# Tuning a nanobody against an acyl-CoA thioesterase

The target is an acyl-CoA thioesterase from an Actinomycetota bacterium.

Target sequence: MRWSDMDALGHVHNAAFLNYFELARAQLVFSALRLPGDYGIGLVVRRHEIDYVRQLIYRPTPVAVETSVAAVGRTSLTLTGWVGEPDEDIRYATITTVLVAVDPSAGAAVGIPDPIREALLADSGEN

Starting nanobody, numbered sequentially rather than by an antibody scheme: QVQLQESGGGLVQAGGSLRLSCATSTHISDINGMAWFRQAPGKEREFVAVLVIEIDKTDYANSVKNRFTISRDNAKNTVYLQMNSLKPEDTAVYYCAATLLYGFYGSERLYNNWGQGTQVTVSS

Predicted complex (target, then binder):
Amino acid sequence: MRWSDMDALGHVHNAAFLNYFELARAQLVFSALRLPGDYGIGLVVRRHEIDYVRQLIYRPTPVAVETSVAAVGRTSLTLTGWVGEPDEDIRYATITTVLVAVDPSAGAAVGIPDPIREALLADSGEN
Amino acid sequence: QVQLQESGGGLVQAGGSLRLSCATSTHISDINGMAWFRQAPGKEREFVAVLVIEIDKTDYANSVKNRFTISRDNAKNTVYLQMNSLKPEDTAVYYCAATLLYGFYGSERLYNNWGQGTQVTVSS
Repeated sequence: MRWSDMDALGHVHNAAFLNYFELARAQLVFSALRLPGDYGIGLVVRRHEIDYVRQLIYRPTPVAVETSVAAVGRTSLTLTGWVGEPDEDIRYATITTVLVAVDPSAGAAVGIPDPIREALLADSGEN
Repeated sequence: QVQLQESGGGLVQAGGSLRLSCATSTHISDINGMAWFRQAPGKEREFVAVLVIEIDKTDYANSVKNRFTISRDNAKNTVYLQMNSLKPEDTAVYYCAATLLYGFYGSERLYNNWGQGTQVTVSS
């Protein structure tokens, strides 16, 4: 955790949870999309839905952040995730994020190619 | 729009070293991926290296692994490509590129922002 993550009462700022989820999301996508080939698509966040379940007090020890693929639509990818305790069933925040596949040059939504769909679903099922 | 400016190219003998720089017009923290591509005469442009900024992860083309290192200096809004043990096959125009998207960072199509290129020539 960073000192800038705290509010005036020593609680982790709600905005800081978005940074935690972003790091986990970036890692998931980086790992899943190490396929050979040029598919010509990018992924961009369309929407977040966040529930702040429990306040997190700043501490030097790490929290757990997990993100997984919930669904892969024709042009969209839905991720779910949570911030919580590594070894306990305690959650501080949960998130649902929708990303859209786009043509990087035009910005228009495009279909997710089958190899990419398979790679994303493999991370959700077998990892 | 992100503007990119490469520098550091030149002529070097095989086995030598060069460091390329890519200065950006925006804070590096606003960029998701910074990559180097190269194009030799008569060949298609090919991926060299990428730095995924947010997670500080790197990846390299097999042909340059263990010889090239991509790095950054946030204070200068600059990404570097350190090229060691250069071979004549490394002769090319080297391009810096940036993307704000998640995706296949080795695909040139992911990148909407490109520099003008800098020539690297490795003599035998």

However reasonable they look, all the structures and binding effects described here are computed, and none has been measured.

## CDR1 and CDR2

The first variant carries Asp30Ser in the nanobody's CDR1, where the aspartate has no lasting contact with the target. Predicted binding is essentially unchanged, and the starting design remains the current lead. Serine does not reach the target either, which probably explains why losing the charge matters so little.

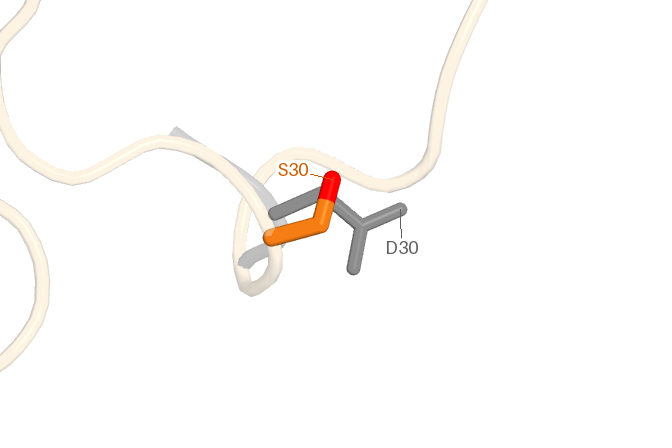
Asp30Ser, with the old side chain in gray and the new one in orange; target residues, blue in these close-ups, are too distant to appear here. The close-ups each come from a single predicted structure, whose polar contacts are dashed; the text follows the consensus of the predictions, so the two can differ.

Ile55His changes a CDR2 residue that rests against Leu23, Ala26, Gln27 and Phe30 on a target helix. Predicted binding is much weaker, and the variant cannot be placed reliably on the target. The patch is largely nonpolar, so a polar imidazole is probably a poor substitute for a branched hydrocarbon.

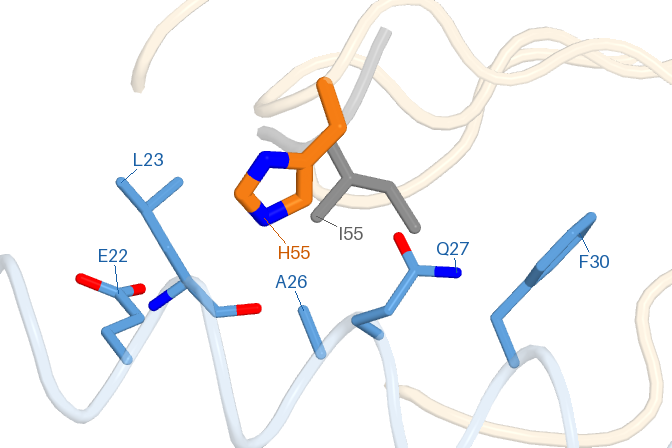
Ile55His laid onto the current lead's pose, with target residues Glu22, Leu23, Ala26, Gln27 and Phe30.

## CDR3 and the surface beside the target helix

Gly103Asp adds a side chain in CDR3, where the glycine just grazes the target's Val29, Leu33 and Ile41. The predicted effect is strongly negative, with no dependable model of the complex. Aspartate likely forces both bulk and charge into a tight, greasy space, and the loop may also need glycine's backbone freedom.

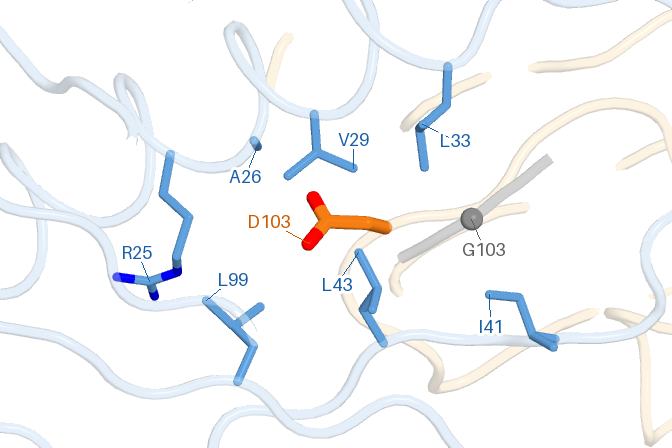
Gly103Asp laid onto the current lead's pose, among target residues including Val29, Leu33, Ile41 and Leu43.

Further along CDR3, Leu110Glu replaces a leucine in light contact with the target's Ile41, Gly42 and Pro104. This change is predicted to impair binding severely. The bound arrangement becomes uncertain, but a reasonable inference is that these uncharged neighbors offer a carboxylate little in return for the water it would shed.

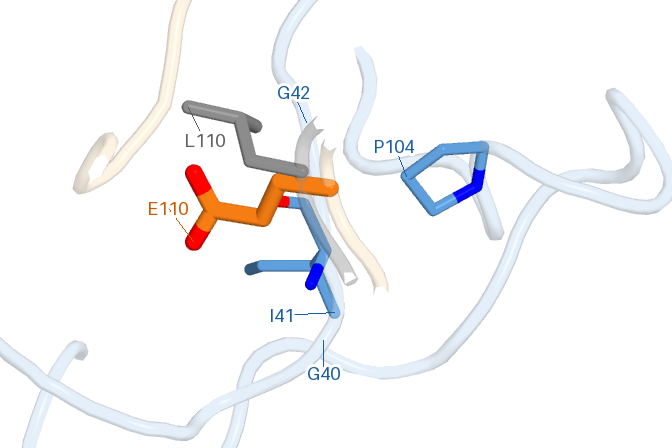
Leu110Glu beside target residues Gly40, Ile41, Gly42 and Pro104.

The next variant combines Ile55Phe, at the CDR2 contact with the helix, and Tyr102Phe in CDR3. Tyr102 hydrogen-bonds to the target's Arg25, nestles against its Ala26, Val29, Leu43 and Leu99, and forms a backbone-to-backbone hydrogen bond with Leu43. Predicted binding is far weaker, and no trustworthy pose emerges. Phenylalanine could be too bulky at 55, and it lacks the hydroxyl at 102, but the pair does not reveal which change does the damage.

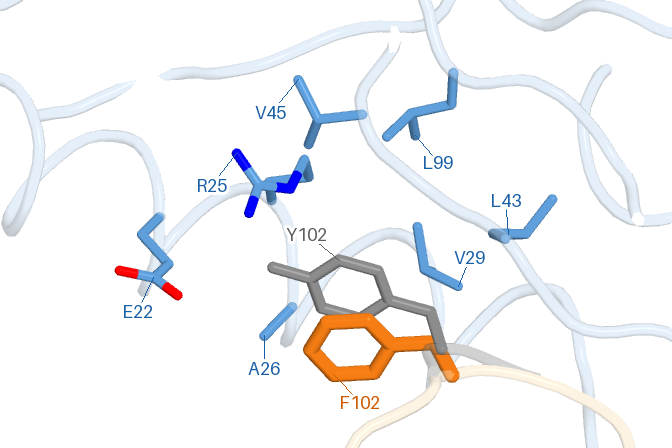
Tyr102Phe, with surrounding target residues including Arg25, Ala26, Val29, Leu43 and Leu99.

## The rim of the interface

Thr58Asp puts a negative charge on a CDR2 residue that has no regular partner on the target. The predicted effect is neutral, so the starting design is still the current lead. The aspartate finds no partner either, and presumably stays in the solvent.

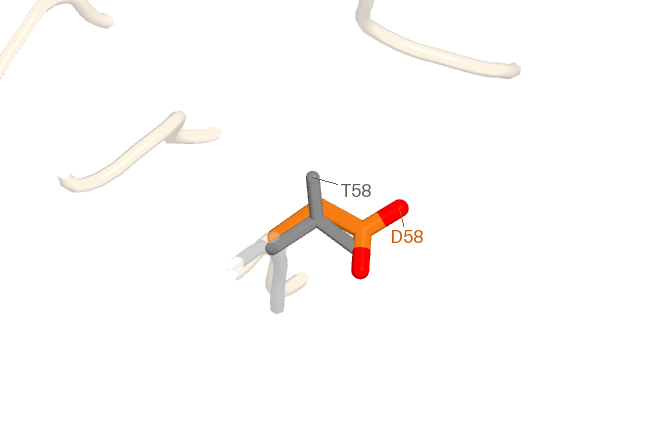
Thr58Asp, with no target residue near enough to be drawn.

Asn32Gln lengthens a CDR1 side chain that makes no consistent contact with the target. Predicted binding is stronger, and this variant becomes the current lead. Gln32 just reaches the target's Glu22, while the nanobody's Tyr102 now also leans against the target's Arg25. The extra methylene may let the amide approach the helix and help neighboring residues settle, although so light a contact is only a partial explanation.

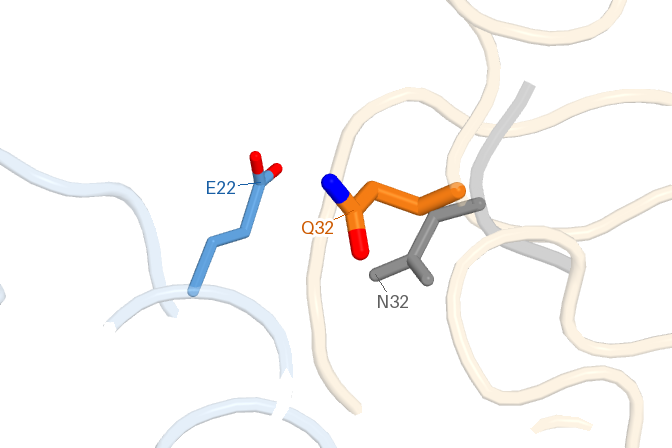
Asn32Gln next to the target's Glu22.

## CDR3 against the target's loops

Leu110Phe keeps this CDR3 position hydrophobic but enlarges the residue that brushes the target's Ile41, Gly42 and Pro104. The predicted effect is large and negative, leaving no reliable picture of the contacts. Since glutamate and phenylalanine both fare badly, hydrophobicity alone seems insufficient. Leucine's size and shape may matter, either against the target or in supporting CDR3 itself.

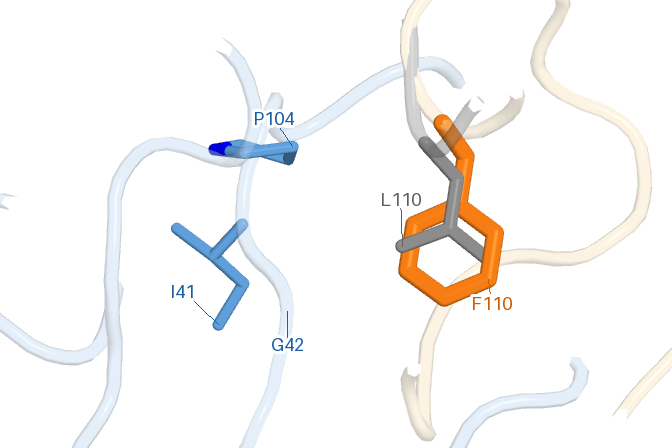
Leu110Phe with target residues Ile41, Gly42 and Pro104.

Ile55Lys and Phe104Ile are tried together. In the current lead, Ile55 touches the target's Ala26, Gln27 and Phe30, while Phe104 in CDR3 lies among the target's Leu33, Leu35, Tyr39 and Ile116. The pair is predicted to impair binding greatly, and the complex cannot be modelled with confidence. Lysine brings charge to a mostly nonpolar patch and isoleucine offers less surface than an aromatic ring, so either or both could be responsible.

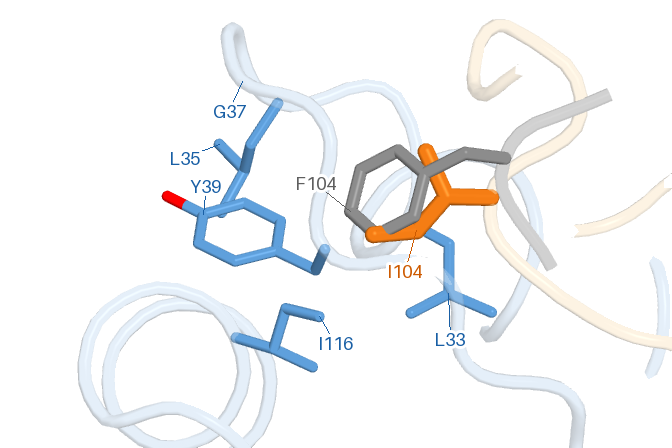
Phe104Ile with target residues Leu33, Leu35, Gly37, Tyr39 and Ile116.

Tyr105Asn removes a CDR3 ring that sits against the target's Phe30. Predicted binding is much weaker. Asn105 only skims the target's Asp38, Tyr39 and Gly40, and other contacts shift: the nanobody's Phe104 leaves the target's Leu33 and Tyr39, and its Tyr102 no longer leans on the target's Arg25. The nanobody's Leu110 gains contact with the target's Gly40, Ile41 and Pro104, without making up the loss. The tyrosine probably both covers Phe30 and braces CDR3.

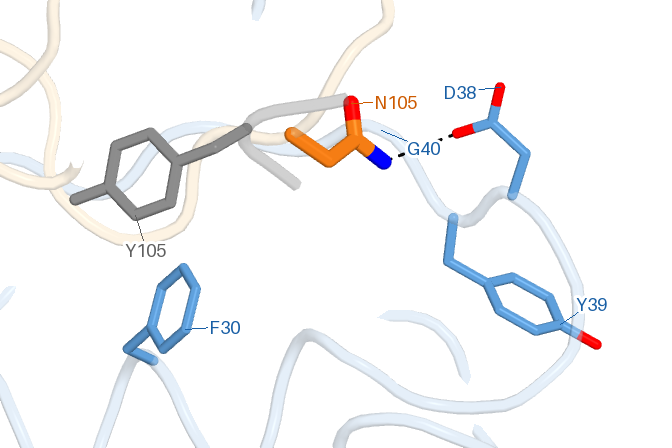
Tyr105Asn with target residues Phe30, Asp38, Tyr39 and Gly40.

Another CDR3 variant pairs Gly103Arg with Arg109Gln. The glycine lightly touches the target's Leu33 and Ile41, and Arg109 forms a salt bridge with the target's Asp38. Together the changes have a strongly negative predicted effect, and no convincing pose is found. Crowding at 103 would fit the earlier aspartate result, but the charge at 109 is removed too, so the blame cannot be assigned.

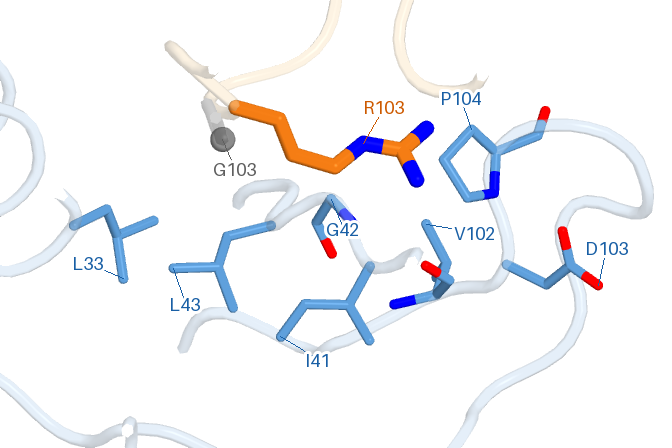
Gly103Arg laid onto the current lead's pose, near target residues including Leu33, Ile41, Gly42 and Leu43.

## Around the target's Glu22 and Arg25

Glu54Ala trims a CDR2 glutamate that lies against the target's Glu22, Leu23 and Ala26, with its negative charge close to that of Glu22. The change is predicted to improve binding, and it joins Asn32Gln in the current lead. Ala54 makes only glancing contact with Leu23 and Ala26. Relief of charge repulsion is the likely reason, and it suggests that a side chain can touch the target well and still cost more than it contributes.

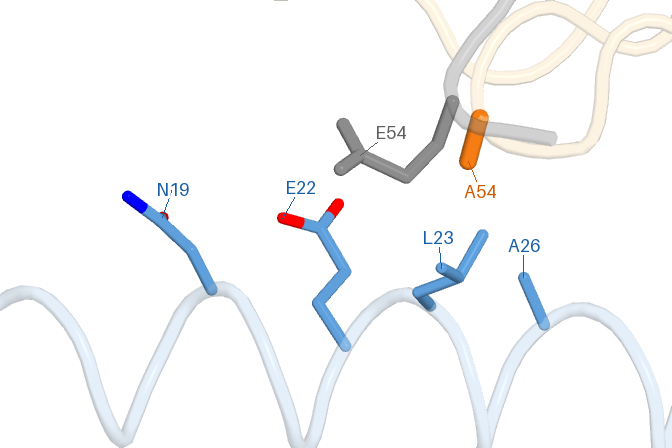
Glu54Ala with target residues Asn19, Glu22, Leu23 and Ala26.

Tyr102Trp enlarges the CDR3 aromatic that hydrogen-bonds to the target's Arg25 and fits against that residue, Ala26, Val29, Leu43 and Leu99. Predicted binding is far weaker. Tryptophan keeps the backbone hydrogen bond to Leu43 and lies along the target's Glu22, Arg25, Ala26 and Val29, but it loses the Arg25 hydrogen bond and the packing against Leu43 and Leu99.

The disturbance spreads. The nanobody's Leu101 loses the target's Val44 and Val102, and its Phe104 trades the target's Ile116 for Gly37 and Asp38, although its Asp59 gains a salt bridge to the target's Arg34. The larger ring probably cannot seat where tyrosine does and displaces the adjacent loop.

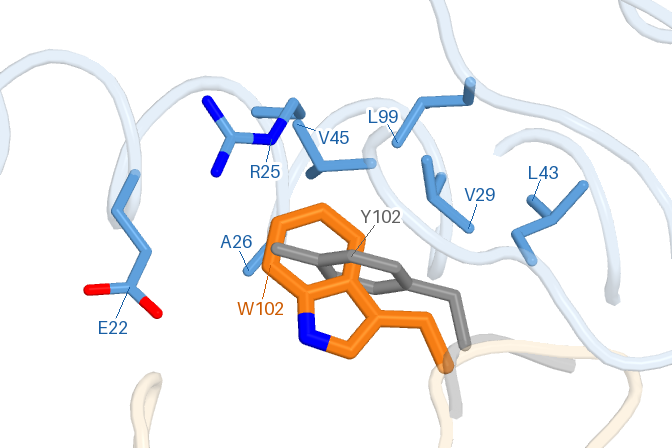
Tyr102Trp among target residues including Glu22, Arg25, Ala26, Val29, Leu43 and Leu99.

## CDR1 and the CDR3 stretch near the target's Asp38

Arg109Lys keeps the positive charge on the nanobody residue that forms a salt bridge with the target's Asp38. Predicted binding stays about the same, and the current lead retains arginine. Lysine only brushes the target's Asp38 and Pro104, so this particular salt bridge seems dispensable, at least while a positive charge remains nearby.

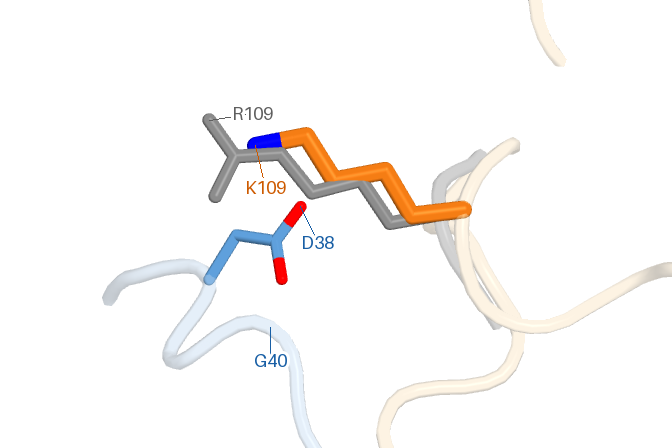
Arg109Lys with target residues Asp38 and Gly40.

Asp30Ser returns in CDR1, now alongside Gly106Pro in CDR3; neither original residue has a persistent contact with the target. The predicted effect is positive, and both changes enter the current lead. Neither new residue makes steady contact either. Elsewhere, the nanobody's Asp59 regains a salt bridge to the target's Arg34 that the starting design also has, and its Phe104 moves from the target's Leu33, Tyr39 and Ile116 to Gly37 and Asp38.

Similar shifts accompany Tyr102Trp, so these contacts do not readily explain the gain. Proline may stiffen CDR3 in a useful shape, which would fit Asp30Ser being neutral in the starting design. Gly106Pro is not tested alone, however, so the credit belongs to the pair.

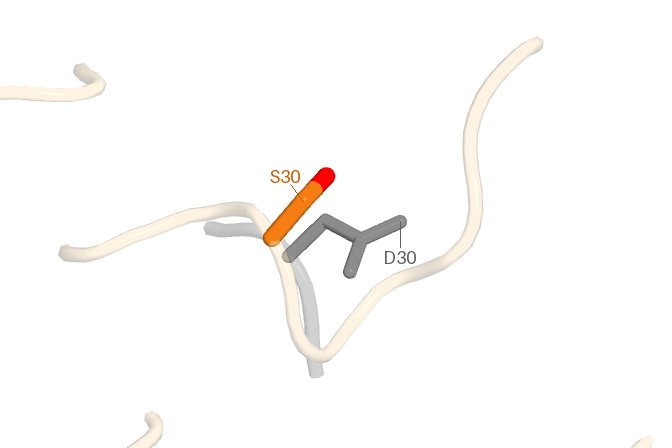
Asp30Ser, with no target residue close enough to show.

Arg109Lys is tried again on this new background, where the nanobody's arginine still pairs with the target's Asp38. There is no appreciable change in predicted binding, and arginine stays. Lysine again gives up the salt bridge for faint contact with the target's Asp38 and Pro104, supporting the idea that either basic residue serves here.

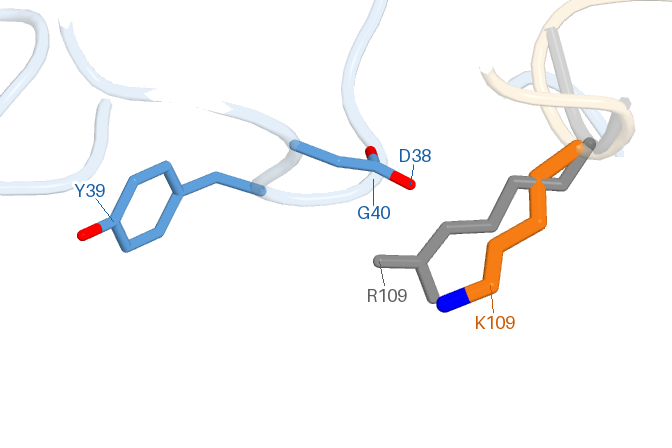
Arg109Lys with target residues Asp38, Tyr39 and Gly40.

## The interface as a whole

The best design overall carries Asp30Ser, Asn32Gln, Glu54Ala and Gly106Pro. Its predicted binding is much stronger than that of the starting nanobody, and its interface is modelled with confidence.

Final sequence: QVQLQESGGGLVQAGGSLRLSCATSTHISSIQGMAWFRQAPGKEREFVAVLVIAIDKTDYANSVKNRFTISRDNAKNTVYLQMNSLKPEDTAVYYCAATLLYGFYPSERLYNNWGQGTQVTVSS

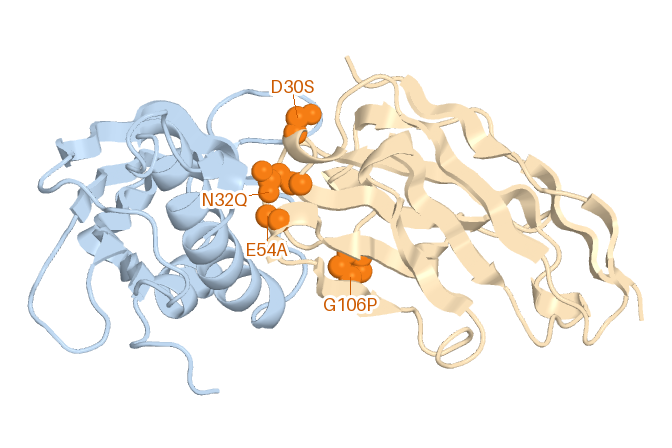
The whole final complex, with the target in pale blue, the nanobody in pale orange and the side chains that differ from the start as orange spheres.

The predictions favor a binder that covers the target's helix and neighboring strands with closely fitted, mostly nonpolar side chains. In CDR3, that means tyrosine at 102, which hydrogen-bonds to the target's Arg25 and the backbone of its Leu43, and leucine at 101 against the target's Val44 and Val102. They also favor a branched hydrophobe at 55 and an aromatic ring at 105, which join the nanobody's Val52 and Lys57 around the target's Phe30. The nanobody's Phe104 ends up against the target's Arg34, Gly37 and Asp38, though its own contribution is never isolated.

Polar contacts complete the modelled interface: the nanobody's Asp59 pairs with the target's Arg34, its Ser107 and Arg109 engage the target's Asp38, and its Asn112 hydrogen-bonds to the backbone of the target's Pro104. Of these positions only 109 is varied, and lysine does about as well there.

The predicted gains come from the margins, with glutamine at 32, a small neutral residue at 54, and serine at 30 together with proline at 106. The predictions argue against a negative charge beside the target's Glu22, a polar residue at the binder's position 55, a larger ring at 102, a small polar residue at 105, a charged side chain in place of Gly103, and an acidic or aromatic substitute for Leu110.